Biochemist: The target is a NIPSNAP family containing protein from Streptomyces, and the chain used may be one domain of it: MITCVVEYVIDPVKIEAFERFGSRWMELVDRHGGQHHGYFLPSEGASDRALALFSFPSLAAYEEYRTLFGSDPDFIDADRIRDESGCVLRYERTFMRPLLPESS
The starting binder is a nanobody of 116 residues: EVQLVESGGGLVQAGGSLRLSCAASGSIDDDYDMGWYRQAPGKQRVVVASIFFSGRINYSNSVKGRFTISRDNAKNTVYLQMNSLKPEDTAVYYCWLVDYFDRAYWGQGTQVTVSS

The predicted pose of the binder on its target:
């Protein structure tokens, strides 16, 4: 299992658009073989930083999932939210090995 | 905005070779995926070969060992060397790109026809 950690720099005045974008992507990741761990939004401190985490069984599975971005209309619509609003100024992706608590 | 321009398609006899090229122009960030899809008449568009931002390459089972994908990062160009062509390889071949922001772009397609 591999986890993608996404560190965003966002436009704070466009936080509502970023929330809609994140909500759509959480659904799409879960629908297409991933497990989204959530978006983490500014509360106290910096107003322009957000974090998202999601996992796939492997990097290869994640790469196959990305082939849907140009052909699946739900991904195209989600991209439109981000692109039309300009809510994301930049982001970085880091792929990490998860160490997660087990369910009891 | 990214534009994709394909070239290299055409008519070739079975057992022959073709090399497709796809040049990306416009505002392209450092990390992107590129590759090729094809669509045969009456069928859905399917992946042929991909080269990911990680450098990992993937081929569909139907083309492994016959097709080779490569990328020239200085020219933002991807190539598909198609060898040992078969009539079942006849299709419109589409270049695609997914940029760093997960935006996807498609070329207009180039016809490849393999005759006996």
């Amino acid at each position: 299992m591999i986890t993608c950690v996404v560190e965003y720099v966002i436009d704070p005045v466009k936080i509502e658009a970023f929330e809609r974008f994140g909500s759509r992507w959480m659904e799409l990741v879960d629908r297409h073989g991933g497990q989204h761990h959530g978006y983490f939004l500014p509360s106290e401190g910096a107003s322009d930083r957000a974090l998202a985490l999601f996992s796939f069984p492997s990097l290869a599975a994640y790469e196959e999932y990305r082939t849907l971005f140009g052909s699946d209309p739900d991904f195209i619509d989600a991209d439109r939210i981000r692109d039309e609003s300009g809510c994301v100024l930049r982001y970085e992706r880091t792929f990490m090995r998860p160490l997660l608590p087990e369910s009891s | 905005e990214v534009q994709l321009v394909e070239s290299g398609g055409g008519l070739v006899q079975a057992g022959g070779s073709l090399r497709l090229s796809c040049a990306a122009s416009g505002s392209i960030d450092d990390d992107y995926d590129m590759g090729w899809y094809r669509q045969a008449p009456g069928k859905q568009r399917v992946v042929v070969a991909s080269i990911f931002f990680s450098g990992r390459i993937n081929y569909s089972n139907s083309v492994k060992g016959r097709f080779t994908i490569s990328r020239d990062n200085a020219k933002n160009t991807v190539y598909l060397q198609m060898n040992s062509l078969k009539p079942e390889d006849t299709a419109v071949y589409y270049c695609w790109l997914v940029d760093y922001f997960d935006r996807a772009y498609w070329g207009q397609g180039t016809q490849v026809t393999v005759s006996s």
What does the site on the target look like?

Structural biologist: It is a mixed surface. Helical residues between Ala60 and Asp83 form most of it, with a loop at Gly70 and Ser71 and a strand from Tyr91 to Arg93. It offers acids (Glu63, Glu64, Asp79, Asp83), bases (Arg66, Arg82, Arg93) and greasy patches such as Phe69. Structures and binding calls alike are computed, the calls from the modelled interfaces; nothing is measured. Numbers run straight along each chain, not by an antibody scheme. The starting nanobody has no trustworthy placement on the target, so its contacts are unknown.

Biochemist: The starting design is the reference, then. The first edit is in CDR3: aspartate 102 to valine. How does it fare?

Structural biologist: It is predicted to bind more weakly, so the reference stays. The edit swaps a negative charge for a greasy side chain, but neither design has a dependable pose, so no contact can explain the drop.

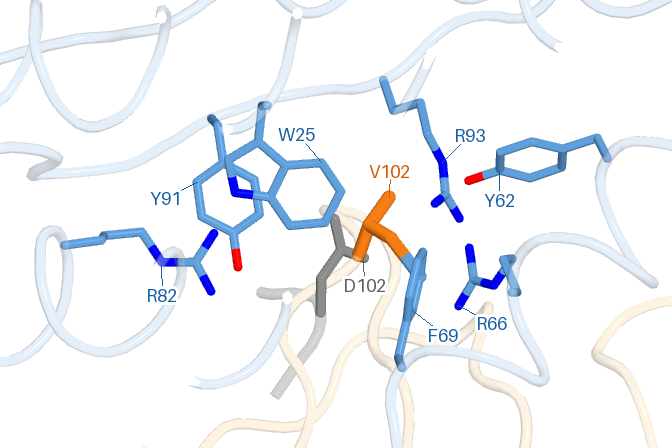
Aspartate 102 to valine, with the old side chain in gray, the new one in orange and target residues, including Arg66, Phe69 and Arg93, in blue. The close-ups each come from a single predicted structure, whose polar contacts are dashed; the text goes by what most predictions agree on, which may be fewer bonds.

Biochemist: Next, two neighbours in CDR3: aspartate 102 to lysine with arginine 103 to phenylalanine?

Structural biologist: Predicted affinity falls again, and the starting design remains the reference. One edit reverses a charge and the other removes one. With no reliable pose on either side, the cause stays open, as does each edit's share.

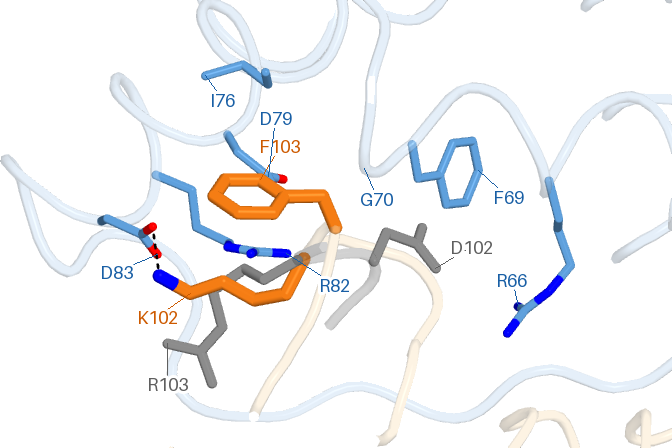
Aspartate 102 to lysine and arginine 103 to phenylalanine, drawn with target residues including Arg66, Asp79 and Asp83.

Biochemist: Now three edits together: phenylalanine 53 to aspartate in CDR2, and tyrosine 100 to phenylalanine and arginine 103 to lysine in CDR3?

Structural biologist: A large predicted gain, and this becomes the reference. The model now has a confident pose. Lys103 forms salt bridges with the target's Asp79 and Asp83, and Phe100 hydrogen-bonds through its backbone to the target's Arg93. Asp53 makes no lasting contact. Lysine's positive charge probably suits the two acids, but arginine is positive too, so charge alone can't explain the gain, and the three edits can't be separated.

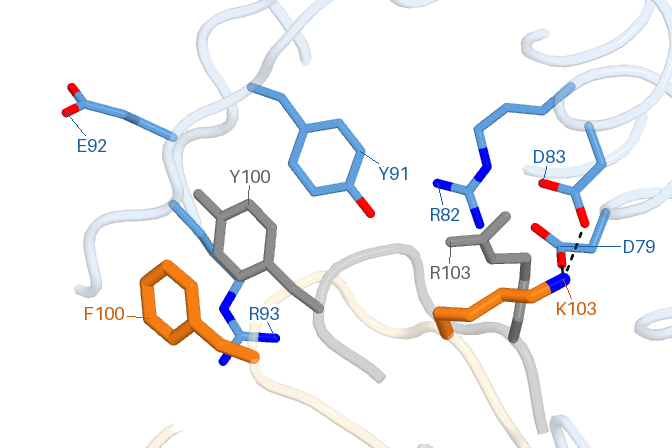
Tyrosine 100 to phenylalanine and arginine 103 to lysine, beside the target's Asp79, Asp83 and Arg93.

Biochemist: Against that reference, phenylalanine 52 to asparagine in CDR2 with phenylalanine 100 to leucine in CDR3?

Structural biologist: Strongly deleterious, by prediction, and neither edit is kept. In the reference, Phe52 lies against the target's Glu63 and Thr67, while Phe100 holds Arg93 through its backbone. The edited design loses its confident pose. Asparagine is smaller and polar, so the greasy contact at 52 probably suffers, though leucine 100 may share the blame.

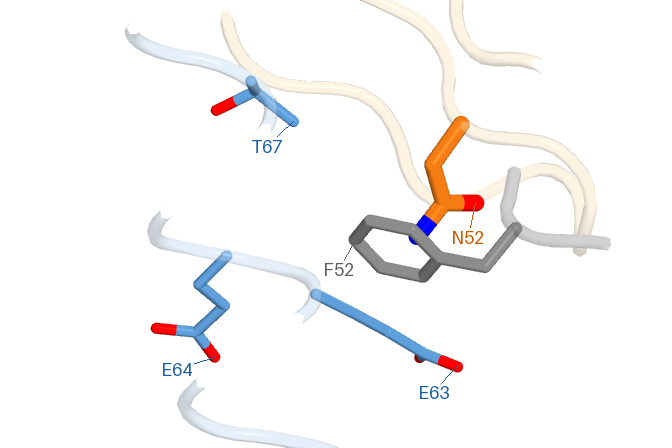
Phenylalanine 52 to asparagine, near the target's Glu63, Glu64 and Thr67.

Biochemist: Arginine 56 to tryptophan in CDR2, with phenylalanine 100 to isoleucine and aspartate 102 to glutamate in CDR3?

Structural biologist: Predicted affinity drops sharply, and the reference holds. Its Arg56 pairs with the target's Glu63 and Glu64, and its side chain also hydrogen-bonds to the backbone of Ala60. Asp102 pairs with the target's Arg66 and Arg93, hydrogen-bonds to Tyr62 and touches Phe69. None of this can be relied on after the edits. Tryptophan has no charge to offer the two glutamates, a likely part of the loss, but the edits aren't isolated.

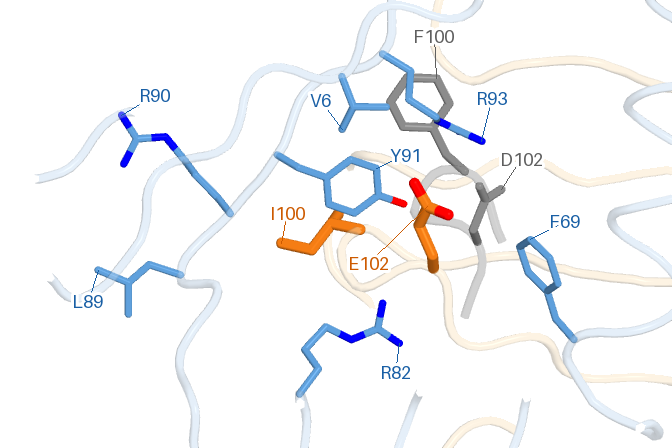
Phenylalanine 100 to isoleucine and aspartate 102 to glutamate, with target residues including Phe69, Arg82 and Arg93.

Biochemist: Two CDR3 edits: tryptophan 96 to glutamine and phenylalanine 100 to glutamine?

Structural biologist: These are predicted to bind far more weakly, so the reference is unchanged. Trp96 rests on the target's Thr67, and Phe100 makes its backbone bond to Arg93; the edited design has no secure pose. Both edits trade an aromatic ring for a polar chain, which may cost greasy contact. Which one matters more is unknown.

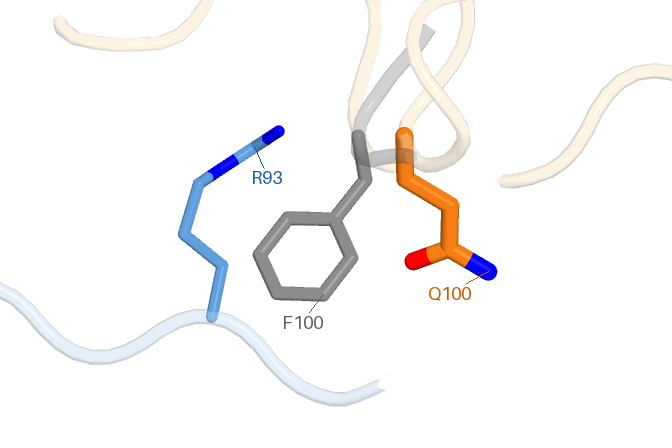
Phenylalanine 100 to glutamine, next to the target's Arg93.

Biochemist: Phenylalanine 52 to histidine, phenylalanine 100 to glutamate and aspartate 102 to valine?

Structural biologist: Another large predicted loss, and nothing carries forward. The contacts of Phe52 with Glu63 and Thr67, of Phe100 with Arg93, and of Asp102 with Tyr62, Arg66, Phe69 and Arg93 all lose their modelled support. Valine's side chain can't hydrogen-bond, which probably hurts at 102, but three edits share the result.

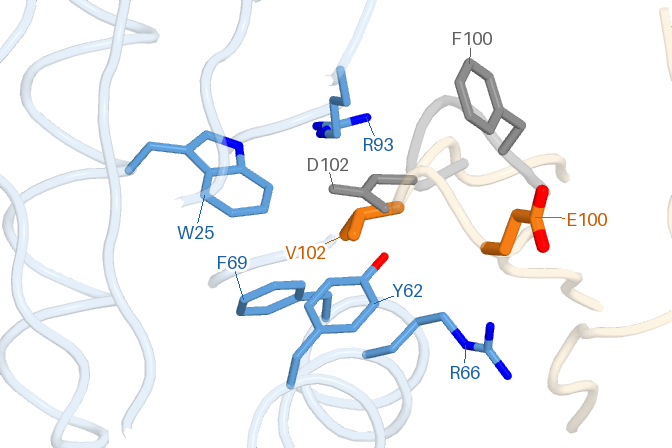
Phenylalanine 100 to glutamate and aspartate 102 to valine, with target residues including Tyr62, Arg66 and Arg93.

Biochemist: Aspartate 99 to glutamate with aspartate 102 to threonine, both in CDR3?

Structural biologist: Much worse, by prediction; the reference stays. Asp99 hydrogen-bonds through its backbone to the target's Arg66, and Asp102 has the polar network just described. The edited design has no convincing pose. Since glutamate keeps its charge and threonine can still hydrogen-bond, the contacts don't show why the pair fails.

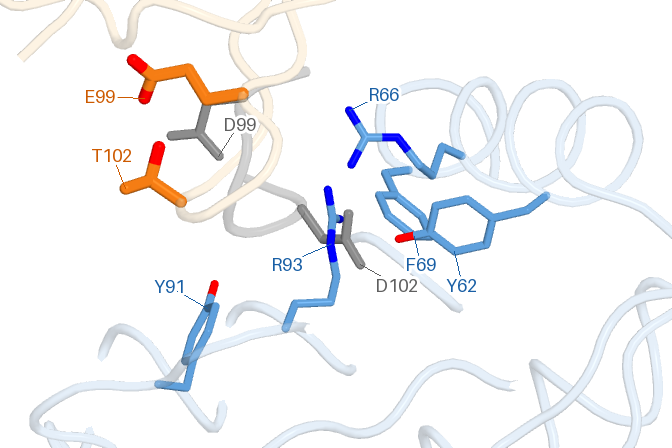
Aspartate 99 to glutamate and aspartate 102 to threonine, laid onto the earlier design's pose, near the target's Arg66, Phe69 and Arg93.

Biochemist: Aspartate 102 to serine, by itself?

Structural biologist: This one is predicted to be beneficial, and it becomes the reference. Ser102 gives up the salt bridges to the target's Arg66 and Arg93 and the bond to Tyr62. In return it hydrogen-bonds to Arg66 and Tyr91, stays against Phe69, and bonds through its backbone to Arg82. The backbone bond of neighbouring Phe101 shifts from the target's Tyr91 to Arg82. A small polar side chain may simply fit better here; the contact changes alone don't prove it.

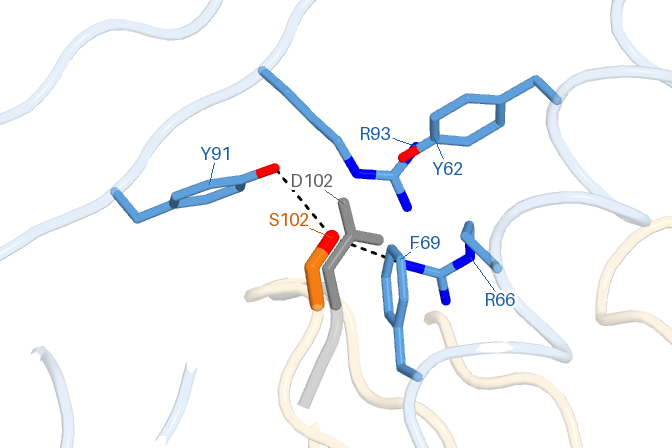
Aspartate 102 to serine, with the target's Arg66, Phe69 and Tyr91 among the residues drawn.

Biochemist: Serine 50 to glycine in CDR2?

Structural biologist: Predicted to be neutral, so it isn't adopted. Ser50 makes only a marginal contact with the target's Thr67, and glycine makes no steady one. Phe52's contact with Glu64 and Asn58's hydrogen bond to Glu64 also disappear from the model. With so little riding on the serine side chain, a small effect is reasonable.

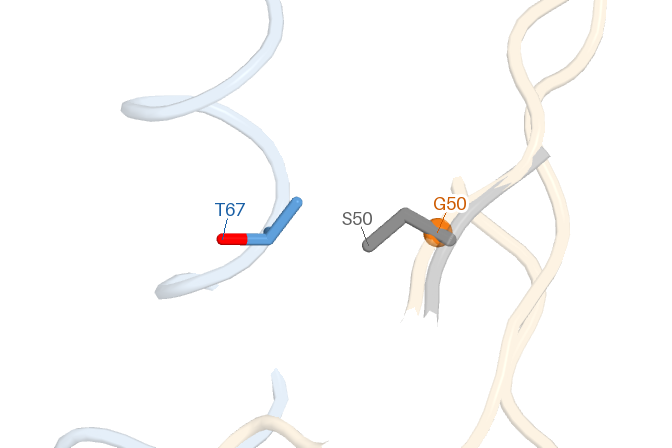
Serine 50 to glycine, beside the target's Thr67.

Biochemist: Phenylalanine 52 to histidine as a single edit?

Structural biologist: Predicted affinity falls steeply, and the reference stands. Phe52 sits against the target's Glu63, Glu64 and Thr67, and the histidine design has no reliable pose. Histidine keeps an aromatic ring but is smaller and more polar, so a ring alone seems not to be enough. Here the loss belongs to this one edit.

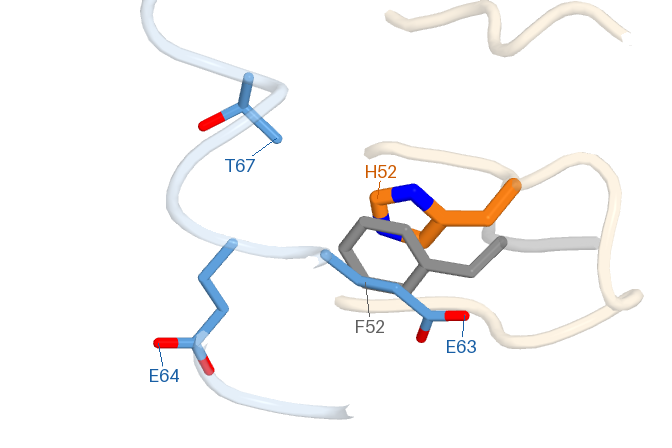
Phenylalanine 52 to histidine, with the target's Glu63, Glu64 and Thr67.

Biochemist: Asparagine 58 to serine in CDR2, with phenylalanine 100 to tyrosine in CDR3?

Structural biologist: A predicted gain, and the pair becomes the reference. Ser58 keeps the hydrogen bond to the target's Glu64 but loses the packing against it. Tyr100 keeps its contact with Tyr91 and Arg93, adds Glu92, and its side chain hydrogen-bonds to the backbone of Arg93, replacing the bond from its own backbone. Tyrosine's hydroxyl plausibly helps, though the edits came together. It also restores the starting residue at 100.

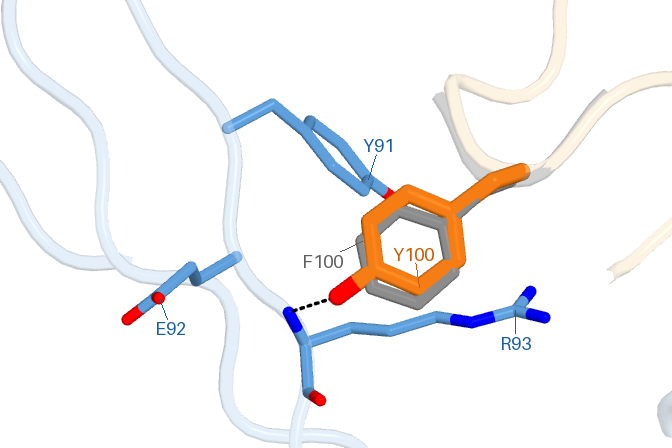
Phenylalanine 100 to tyrosine, beside the target's Tyr91, Glu92 and Arg93.

Biochemist: Phenylalanine 52 to tryptophan and serine 54 to glycine in CDR2, plus lysine 103 to histidine in CDR3?

Structural biologist: Strongly deleterious in the model, and all three are dropped. The reference has Phe52 on Glu63, Glu64 and Thr67, Ser54 hydrogen-bonded to Glu63, and Lys103 paired with Asp79 and Asp83, all on the target. Glycine has no side chain to make that hydrogen bond, and histidine is a weaker positive partner than lysine. Either could contribute, as could the bulkier tryptophan.

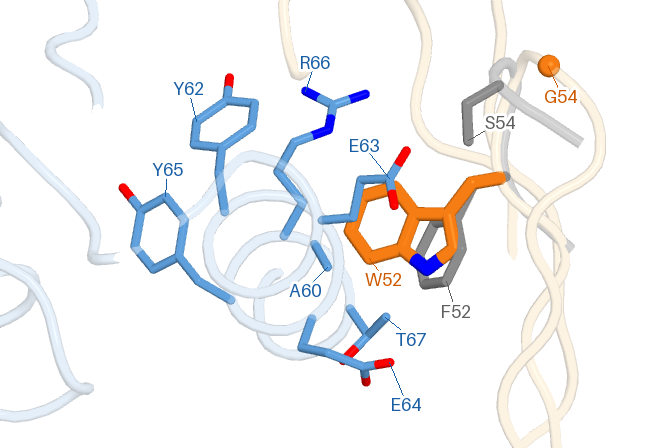
Phenylalanine 52 to tryptophan and serine 54 to glycine, laid onto the earlier design's pose, near the target's Glu63, Glu64 and Thr67.

Biochemist: Valine 98 to methionine in CDR3?

Structural biologist: It is predicted to bind far more weakly, so valine stays. Val98 touches the target's Arg66 and Phe69 and hydrogen-bonds to Arg66 through its backbone. Methionine is also greasy, but longer and more flexible, so shape is the likelier problem. As a single edit, it owns the loss.

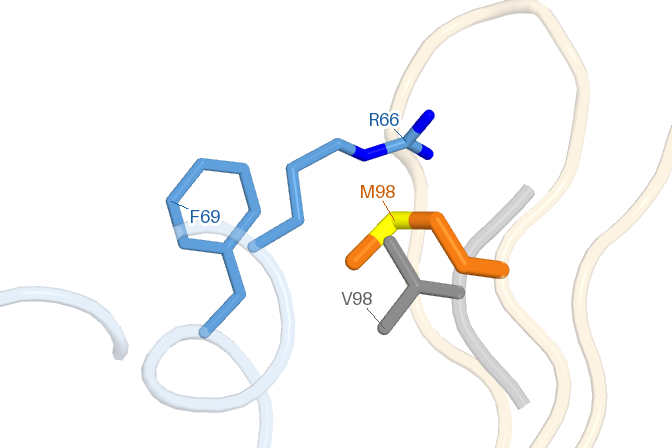
Valine 98 to methionine, with the target's Arg66 and Phe69.

Biochemist: Serine 50 to glutamine, phenylalanine 52 to leucine, and alanine 104 to leucine in CDR3?

Structural biologist: Predicted affinity collapses, and the reference is kept. Ser50 has its faint touch on Thr67, Phe52 its contact with Glu63, Glu64 and Thr67, and Ala104 a small contact with the target's Phe69. Leucine 52 is greasy but lacks the ring, while the edits at 50 and 104 add bulk. Any of these could matter.

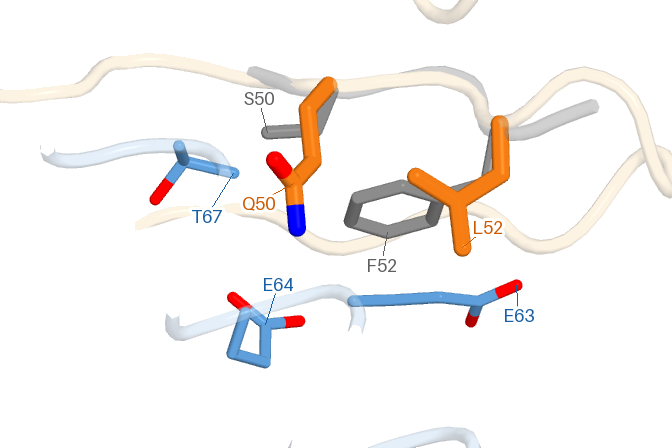
Serine 50 to glutamine and phenylalanine 52 to leucine, laid onto the earlier design's pose, by the target's Glu63, Glu64 and Thr67.

Biochemist: Phenylalanine 52 to glycine, valine 98 to isoleucine and phenylalanine 101 to glutamine?

Structural biologist: A large predicted loss, with no change of reference. Phe101 lies on the target's Tyr91 and bonds through its backbone to Arg82; Phe52 and Val98 have the contacts already described. Glycine removes the whole side chain at 52 and glutamine removes a ring at 101, so lost greasy contact is a fair inference, without a single culprit.

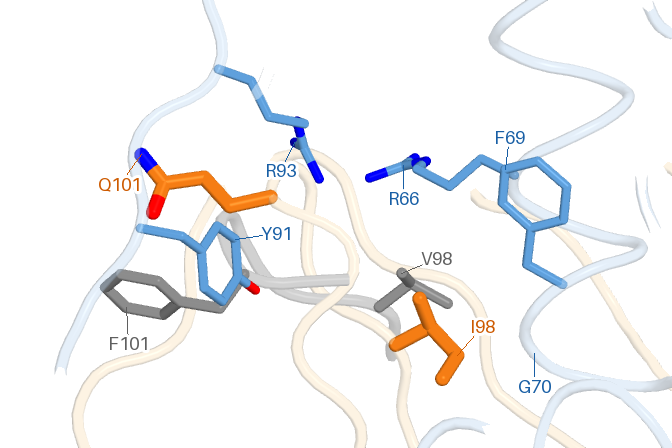
Valine 98 to isoleucine and phenylalanine 101 to glutamine, with target residues including Arg66, Phe69 and Tyr91.

Biochemist: Serine 54 to asparagine, valine 98 to methionine and serine 102 to tyrosine?

Structural biologist: Far weaker binding is predicted, and the reference survives. Ser54's bond to Glu63, Val98's contacts with Arg66 and Phe69, and Ser102's bonds to Arg66 and Arg82 all lose a dependable pose. Methionine 98 is heavily deleterious alone, so it could account for much of this; the other two remain unjudged.

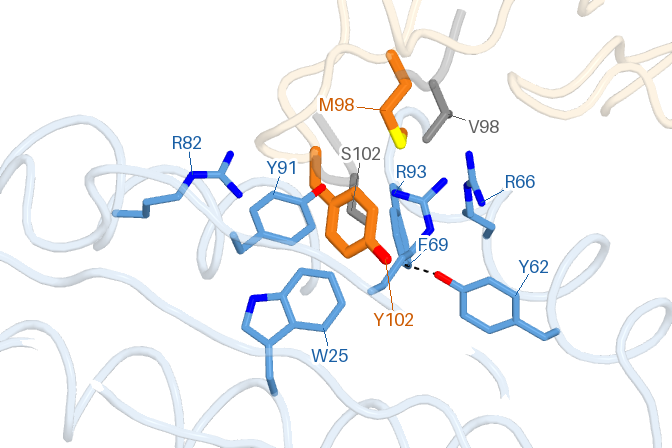
Valine 98 to methionine and serine 102 to tyrosine, with target residues including Arg66, Phe69 and Tyr91.

Biochemist: Which design stands best overall, and how does it differ from the start?

Structural biologist: The one carrying serine 58 and tyrosine 100, with a large predicted gain over the start and a confident modelled interface. It differs at four positions: aspartate 53, serine 58, serine 102 and lysine 103.
Its sequence is: EVQLVESGGGLVQAGGSLRLSCAASGSIDDDYDMGWYRQAPGKQRVVVASIFDSGRISYSNSVKGRFTISRDNAKNTVYLQMNSLKPEDTAVYYCWLVDYFSKAYWGQGTQVTVSS

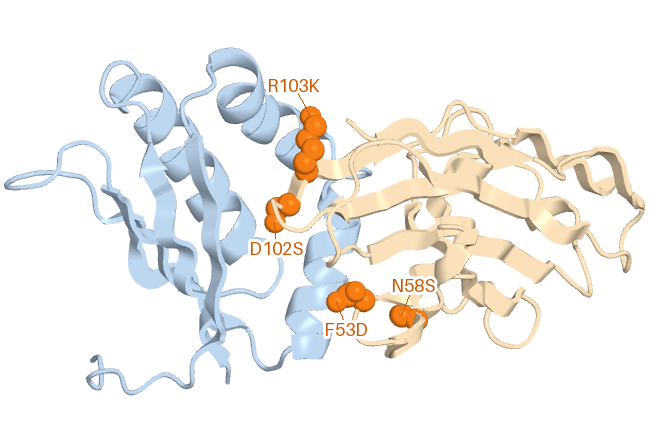
The whole final complex, with the target in pale blue, the binder in pale orange and the side chains that differ from the start as orange spheres.

Biochemist: So what does this target want from a binder?

Structural biologist: The predictions favor a greasy core ringed by matched charges. In the binder, keep phenylalanine at 52, against the target's Glu63, Glu64 and Thr67: histidine alone is costly, and every other replacement sits in a losing combination. Keep valine at 98, by Arg66 and Phe69, since methionine alone fails.

At 102, favor small and polar: serine beats aspartate in a direct comparison, while bulkier choices appear only in losing rounds, some with other edits. At 100, favor an aromatic, with tyrosine apparently better than phenylalanine, though that swap came with serine 58.

For charge, keep Arg56 facing Glu63 and Glu64, and a positive residue, lysine in the best design, at 103 facing Asp79 and Asp83. Asp33 also pairs with the target's Arg66, but it is never varied. Small polar residues suit 54 and 58, beside the glutamates. Position 50 tolerates glycine, and aspartate 53 has no contact to explain its role.

Avoid polar replacements for the greasy residues and extra bulk in the middle of CDR3. Where edits came together, treat the lesson as a lead to test one edit at a time.